Side-chain substitutions in a nanobody directed at a Pseudomonas DNA-binding protein

The target was the methylated-DNA-(protein)-cysteine S-methyltransferase DNA binding protein of Pseudomonas, in this sequence: MPALQPGDNAPRRDDQQARRDALYLALAQVPPGKVVTYGELAALAGLGRAARWVGRTLGQLPDGTTLPWHRVVAAGGRLSLADGSPSGVEQRARLRVEGVLSDNGRVDIRRHGWRPLEHEA

The starting binder was a nanobody of 119 residues: ELQLVESGGGLVQAGGSLTVSCAASGFTFSTATVGWSRQAPGKERELVAAINSEDFIYYADTVKGRFTISRDNAKNTLYLQMNSLKPEDTAMYYCAKFRPFSDDLNGYWGQGTQVTVSG

The site comprised two stretches of helix and loop on the target, Leu58 to Thr66 and Ser80 to Ala93, together with Trp69. Residues are numbered sequentially along each chain, without an antibody numbering scheme. All structures and effects on binding were computed, and none was measured. The starting nanobody, which had no reliable placement on the target, served as the first working design, the best sequence so far against which each variant was compared.

The F56Y/K97R variant was predicted to engage the target less strongly than the working design did. It added a hydroxyl to an aromatic ring in CDR2 and exchanged one basic side chain for another in CDR3. Neither sequence docked convincingly, so contacts could not explain the loss.

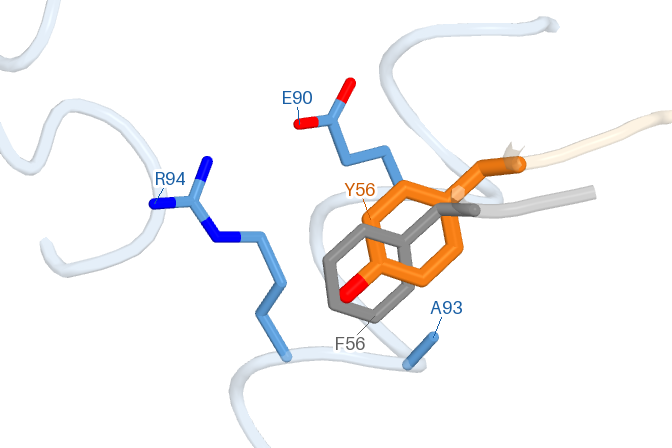
F56Y near target Glu90, Ala93 and Arg94, with the old side chain gray, the new one orange and target residues blue. Here and below, any dashes link polar atoms that lie close in one sampled model; only those that persist from model to model count as bonds in the text.

For F56I with P100H, modelled binding worsened. A branched aliphatic group replaced the CDR2 ring, and CDR3 lost the backbone restraint of proline, but the binder's position remained uncertain.

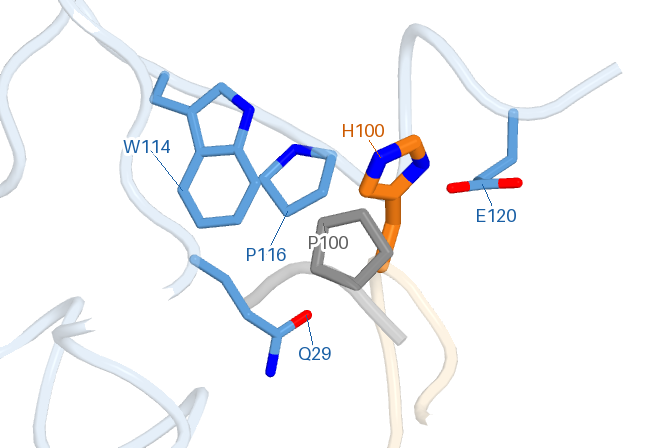
P100H with target Gln29, Trp114, Pro116 and Glu120, the old binder superimposed on the new pose.

In the R99Y/D103S variant, the computed interaction was weakened. Trading a positive and a negative charge in CDR3 for neutral, hydroxyl-bearing side chains produced no defined interface.

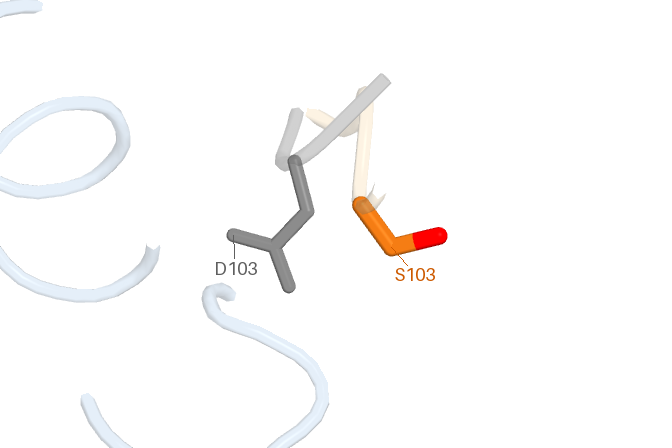
D103S, the old binder superimposed on the new pose, with no target residue near enough to draw.

Given A32T and F101L, the binder was expected to bind worse. The CDR1 side chain grew and the CDR3 side chain lost its aromatic ring, again without yielding an interpretable complex.

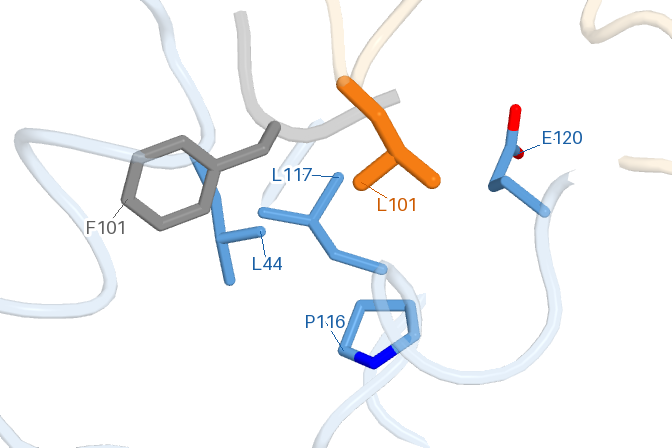
F101L with target Leu44, Pro116, Leu117 and Glu120, the old binder superimposed on the new pose.

The R99K/F101L variant engaged the target less strongly in the prediction. These CDR3 substitutions conserved charge and hydrophobic character, and left the docking unresolved. The starting sequence remained the working design.

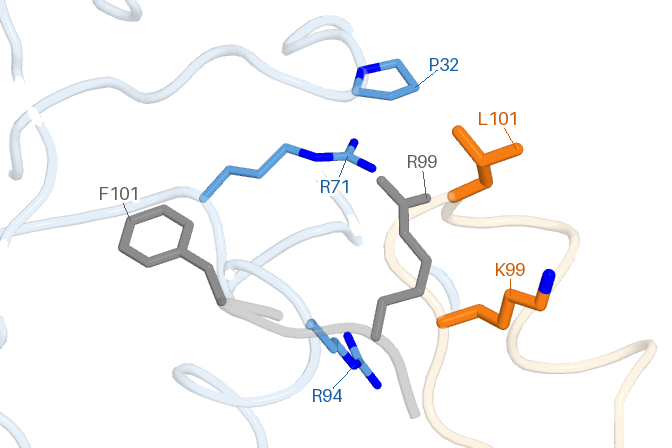
F101L and R99K with target Pro32, Arg71 and Arg94, the old binder superimposed on the new pose.

With E54Q and F98H, predicted binding improved, and both were carried forward. The nanobody now took up a defined position, in which His98 of CDR3 rested against target Pro86 and Gln54 of CDR2 grazed target Thr65, Thr66 and Arg94. Histidine can offer proline a flat face while being smaller and more polar than phenylalanine. Removing a negative charge may also have eased the approach to target Asp63 and Glu90, although the two contributions could not be separated.

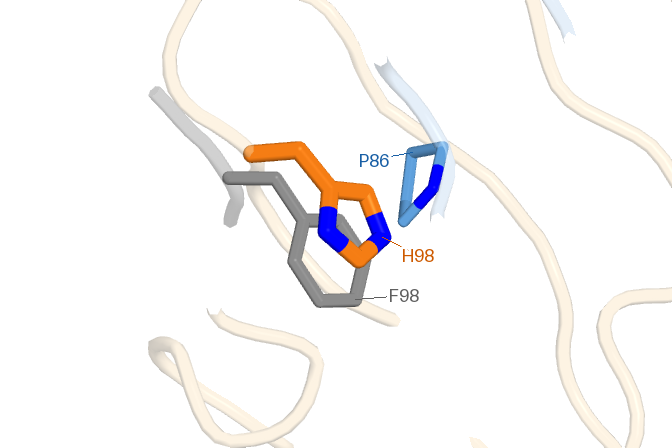
F98H beside target Pro86.

In the T31I/F101G variant, the modelled interaction was strengthened, making it the working design. Ile31 in CDR1 did what threonine had done, lying against target Asp63 and forming a backbone-to-backbone hydrogen bond with target Gly64. In CDR3, Phe101 had packed against target Tyr38, Leu58, Trp69 and Leu81. Gly101 gave up that packing and made a backbone hydrogen bond to target Ser87, while binder Ser102 settled against target Gly59. Glycine may have let the loop fit more closely, outweighing the lost hydrophobic contact, but a contribution from T31I could not be excluded.

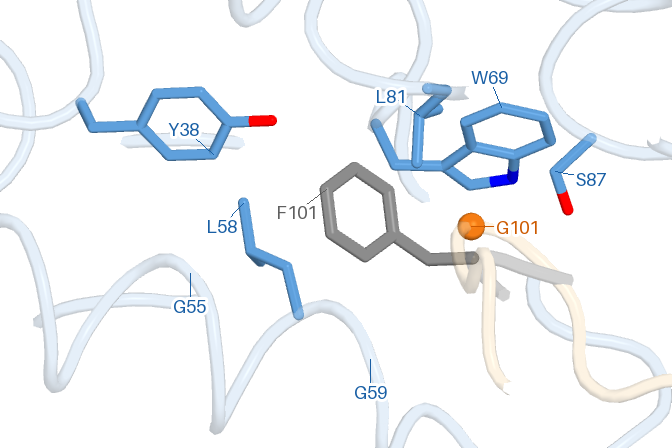
F101G among target Tyr38, Leu58, Gly59, Trp69, Leu81 and Ser87.

Given S53P and K97N, the binder was expected to bind far worse. Ser53 in CDR2 had only brushed target Gly64, whereas binder Lys97 had formed a salt bridge with target Asp63. The variant had no dependable placement. Asparagine, short and neutral, cannot supply that ion pair, and proline may also have distorted CDR2.

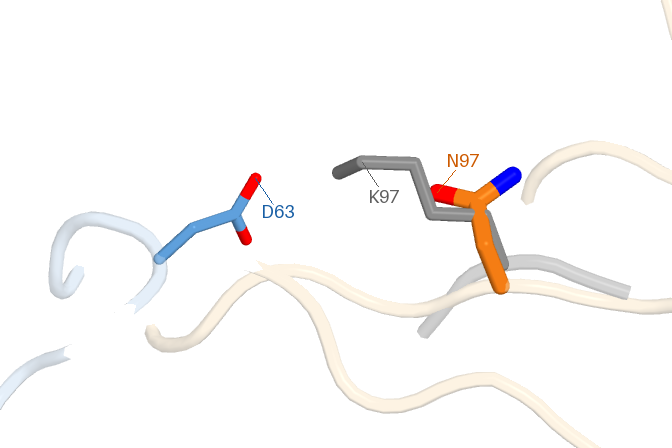
K97N beside target Asp63, the variant superimposed on the earlier pose.

The S53R/D103T variant was predicted to engage the target far less strongly than the working design did. Asp103 in CDR3 had lain against target Leu81 and Ala82, hydrogen bonding to the Ala82 backbone and to Ser85. Threonine probably substituted poorly for a carboxylate acceptor, and arginine may have crowded CDR2, but the new complex was too uncertain to show either effect.

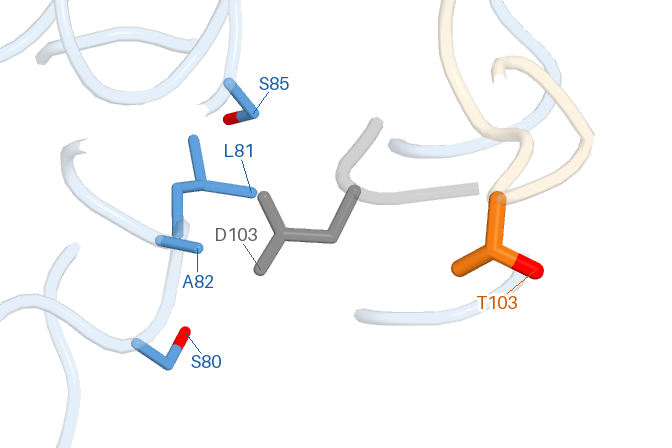
D103T with target Ser80, Leu81, Ala82 and Ser85, the variant superimposed on the earlier pose.

For F56N with D103L, computed binding worsened sharply and the defined docking was lost. Binder Phe56 had covered Glu90 and Ala93 on a target helix. The pair put a small polar group where a ring had packed and a hydrocarbon where hydrogen bonds had formed, and either mismatch could have been responsible.

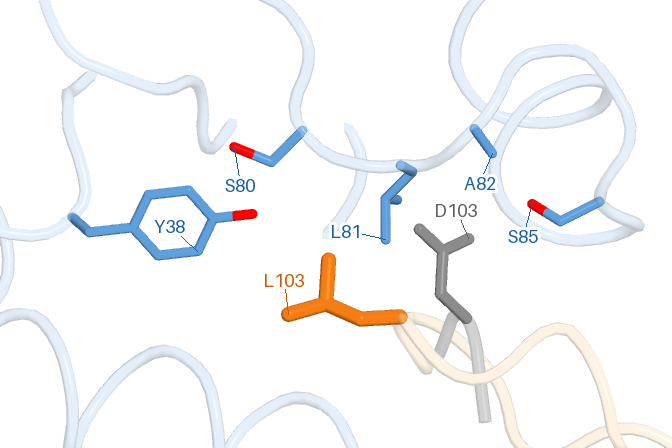
D103L with target Tyr38, Ser80, Leu81, Ala82 and Ser85.

In the N52H/D103I variant, the predicted interaction was greatly weakened, leaving no clear binding geometry. Asn52 in CDR2 had hydrogen bonded to target Glu90, an arrangement the bulkier histidine may not have reproduced. Isoleucine at binder position 103, like leucine, had no side-chain acceptor to offer the target loop.

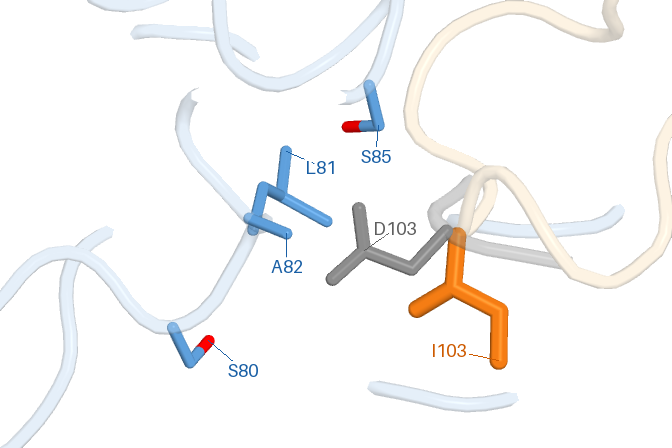
D103I with target Ser80, Leu81, Ala82 and Ser85.

Given A32R and F56S, the binder was expected to bind much worse, and it could no longer be placed reliably. Binder Ala32 had lightly touched target Asp63, so arginine there might seem complementary. Any attraction was apparently outweighed by its bulk, by the loss of the Phe56 ring from the target helix, or by both.

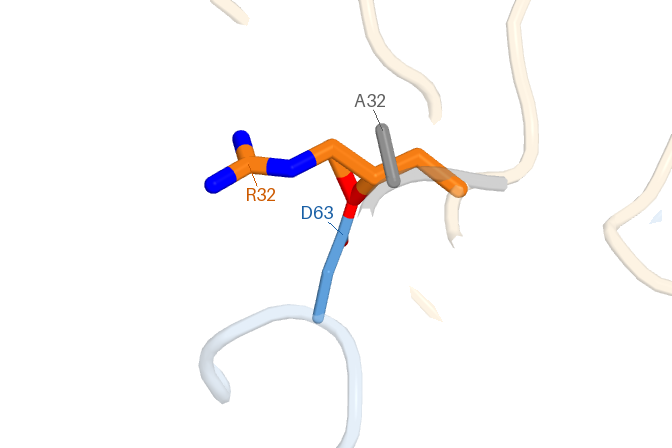
A32R beside target Asp63.

The K97V/G101L variant engaged the target far less strongly in the model, with no settled orientation. Valine removed the charge that had paired with target Asp63. Leucine may have hindered the backbone hydrogen bond to target Ser87, although an earlier working design had docked with phenylalanine at position 101, so bulk alone was an incomplete explanation.

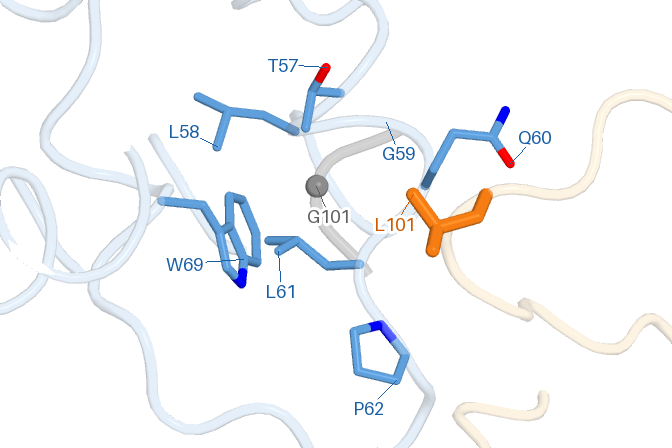
G101L with target Thr57 to Pro62 and Trp69, the variant superimposed on the earlier pose.

With S53L and F56E, predicted binding fell steeply and the interface became undefined. Leucine added volume near target Gly64, while glutamate replaced the ring beside target Glu90 with a like charge. Crowding, repulsion and lost packing were all plausible causes.

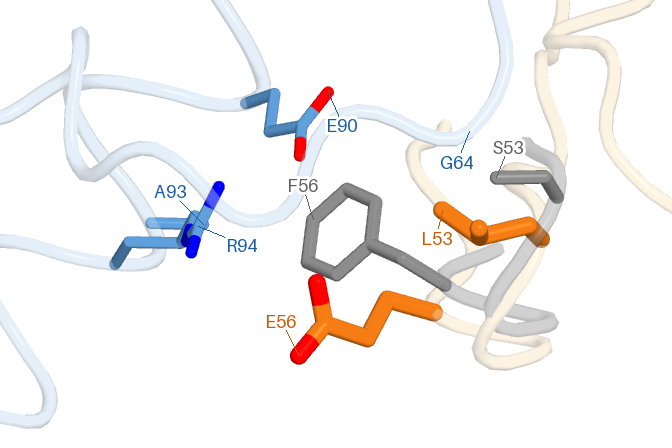
F56E and S53L with target Gly64, Glu90, Ala93 and Arg94.

In the A32G/S53I variant, the computed interaction was severely weakened, and no credible docking remained. The original residues had made only glancing contact with target Asp63 and Gly64, respectively, which did not account for so large a loss. A change in loop shape was one possibility.

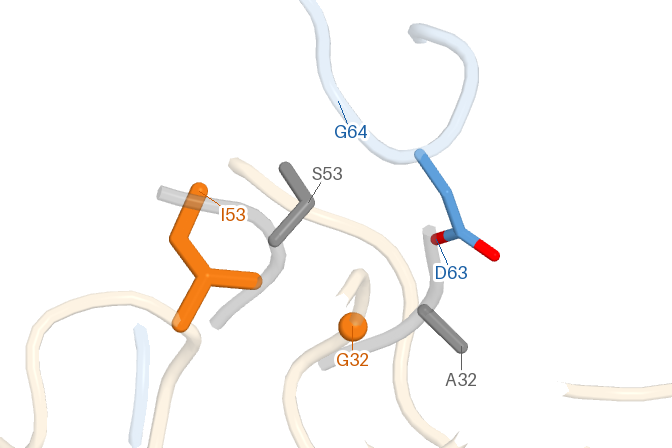
S53I and A32G with target Asp63 and Gly64.

Given F29I and S53G, the binder was expected to bind better, and both substitutions entered the working design. Position 29 in CDR1 made no persistent target contact before or after, and Gly53 gave up serine's faint contact with target Gly64. The gain therefore seemed indirect, perhaps arising from how the loops supported neighbouring residues, and could be assigned to neither substitution alone.

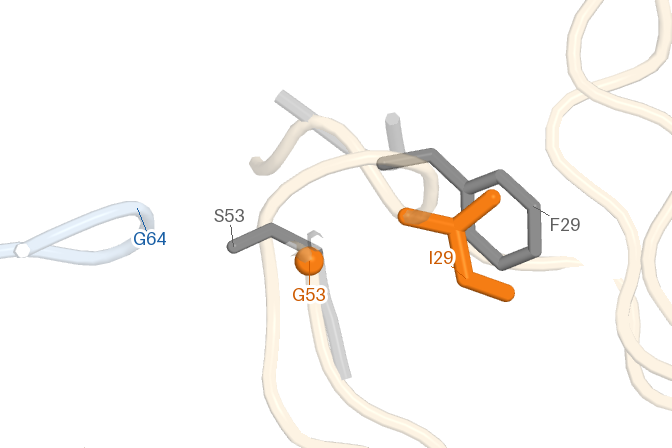
S53G and F29I with target Gly64.

The A32Y/R99L variant was predicted to engage the target far less strongly than this new working design did, and its placement was uncertain. Arg99 in CDR3 had skimmed target Gly59, Gln60, Leu61 and Ser87, and binder Ala32 had just reached target Asp63. Such light contacts explained little, though tyrosine may have been too large, or leucine ill suited to partly polar surroundings.

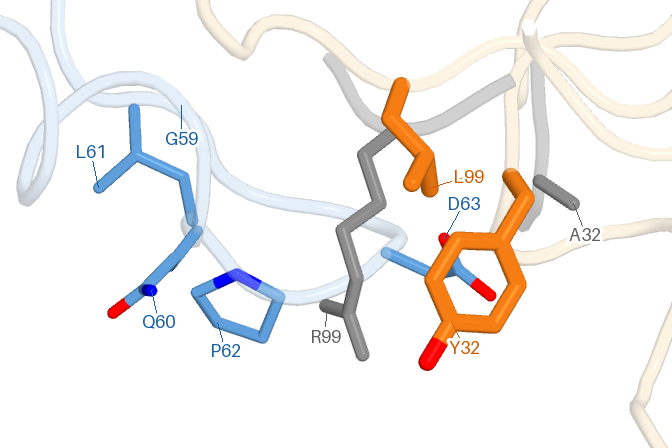
R99L and A32Y with target Gly59 to Asp63, the variant superimposed on the earlier pose.

The best design overall carried F29I, T31I, S53G, E54Q, F98H and F101G. Its predicted binding was far better than that of the starting nanobody, although its interface was modelled with only moderate confidence. Its sequence was: ELQLVESGGGLVQAGGSLTVSCAASGFTISIATVGWSRQAPGKERELVAAINGQDFIYYADTVKGRFTISRDNAKNTLYLQMNSLKPEDTAMYYCAKHRPGSDDLNGYWGQGTQVTVSG

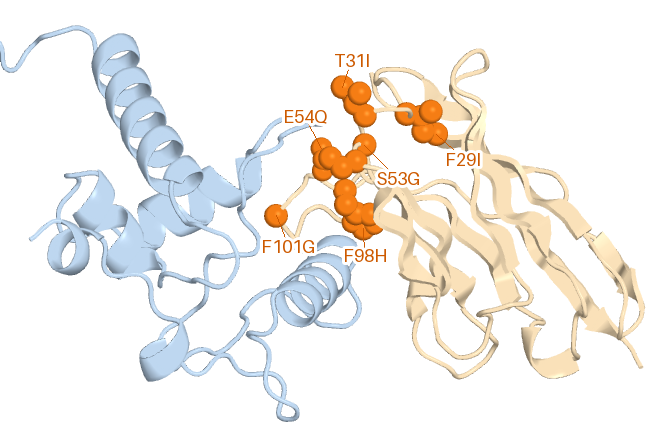
The whole final complex, with the target pale blue, the binder pale orange and side chains that differ from the start as orange spheres.

Against this target, the predictions favored a binder that supplied specific polar partners: a positive Lys97 for target Asp63, the amide of Asn52 for target Glu90, and the carboxylate of Asp103 for the backbone of target Ala82. The binder's own backbone added hydrogen bonds, from Ile31 to target Gly64 and from Gly101 and Ser102 to target Ser87. Rings and aliphatic groups provided the packing. Binder Phe56 covered target Val89, Glu90 and Ala93, binder Tyr58 met Val89, and binder His98 met Pro86. Framework Leu47 lay across target Gly84 to Pro86 and Val89, while binder Pro100 fitted against target Leu61, Pro62 and Thr65.

The predictions also favored small binder residues beside these contacts, with glycine at 53 and 101 and alanine retained at 32. They disfavored variants that removed the charge at 97, the carboxylate at 103 or the ring at 56, or that put proline or a large side chain at 53. Because every substitution was made with a partner, these preferences remained inferences from pairs.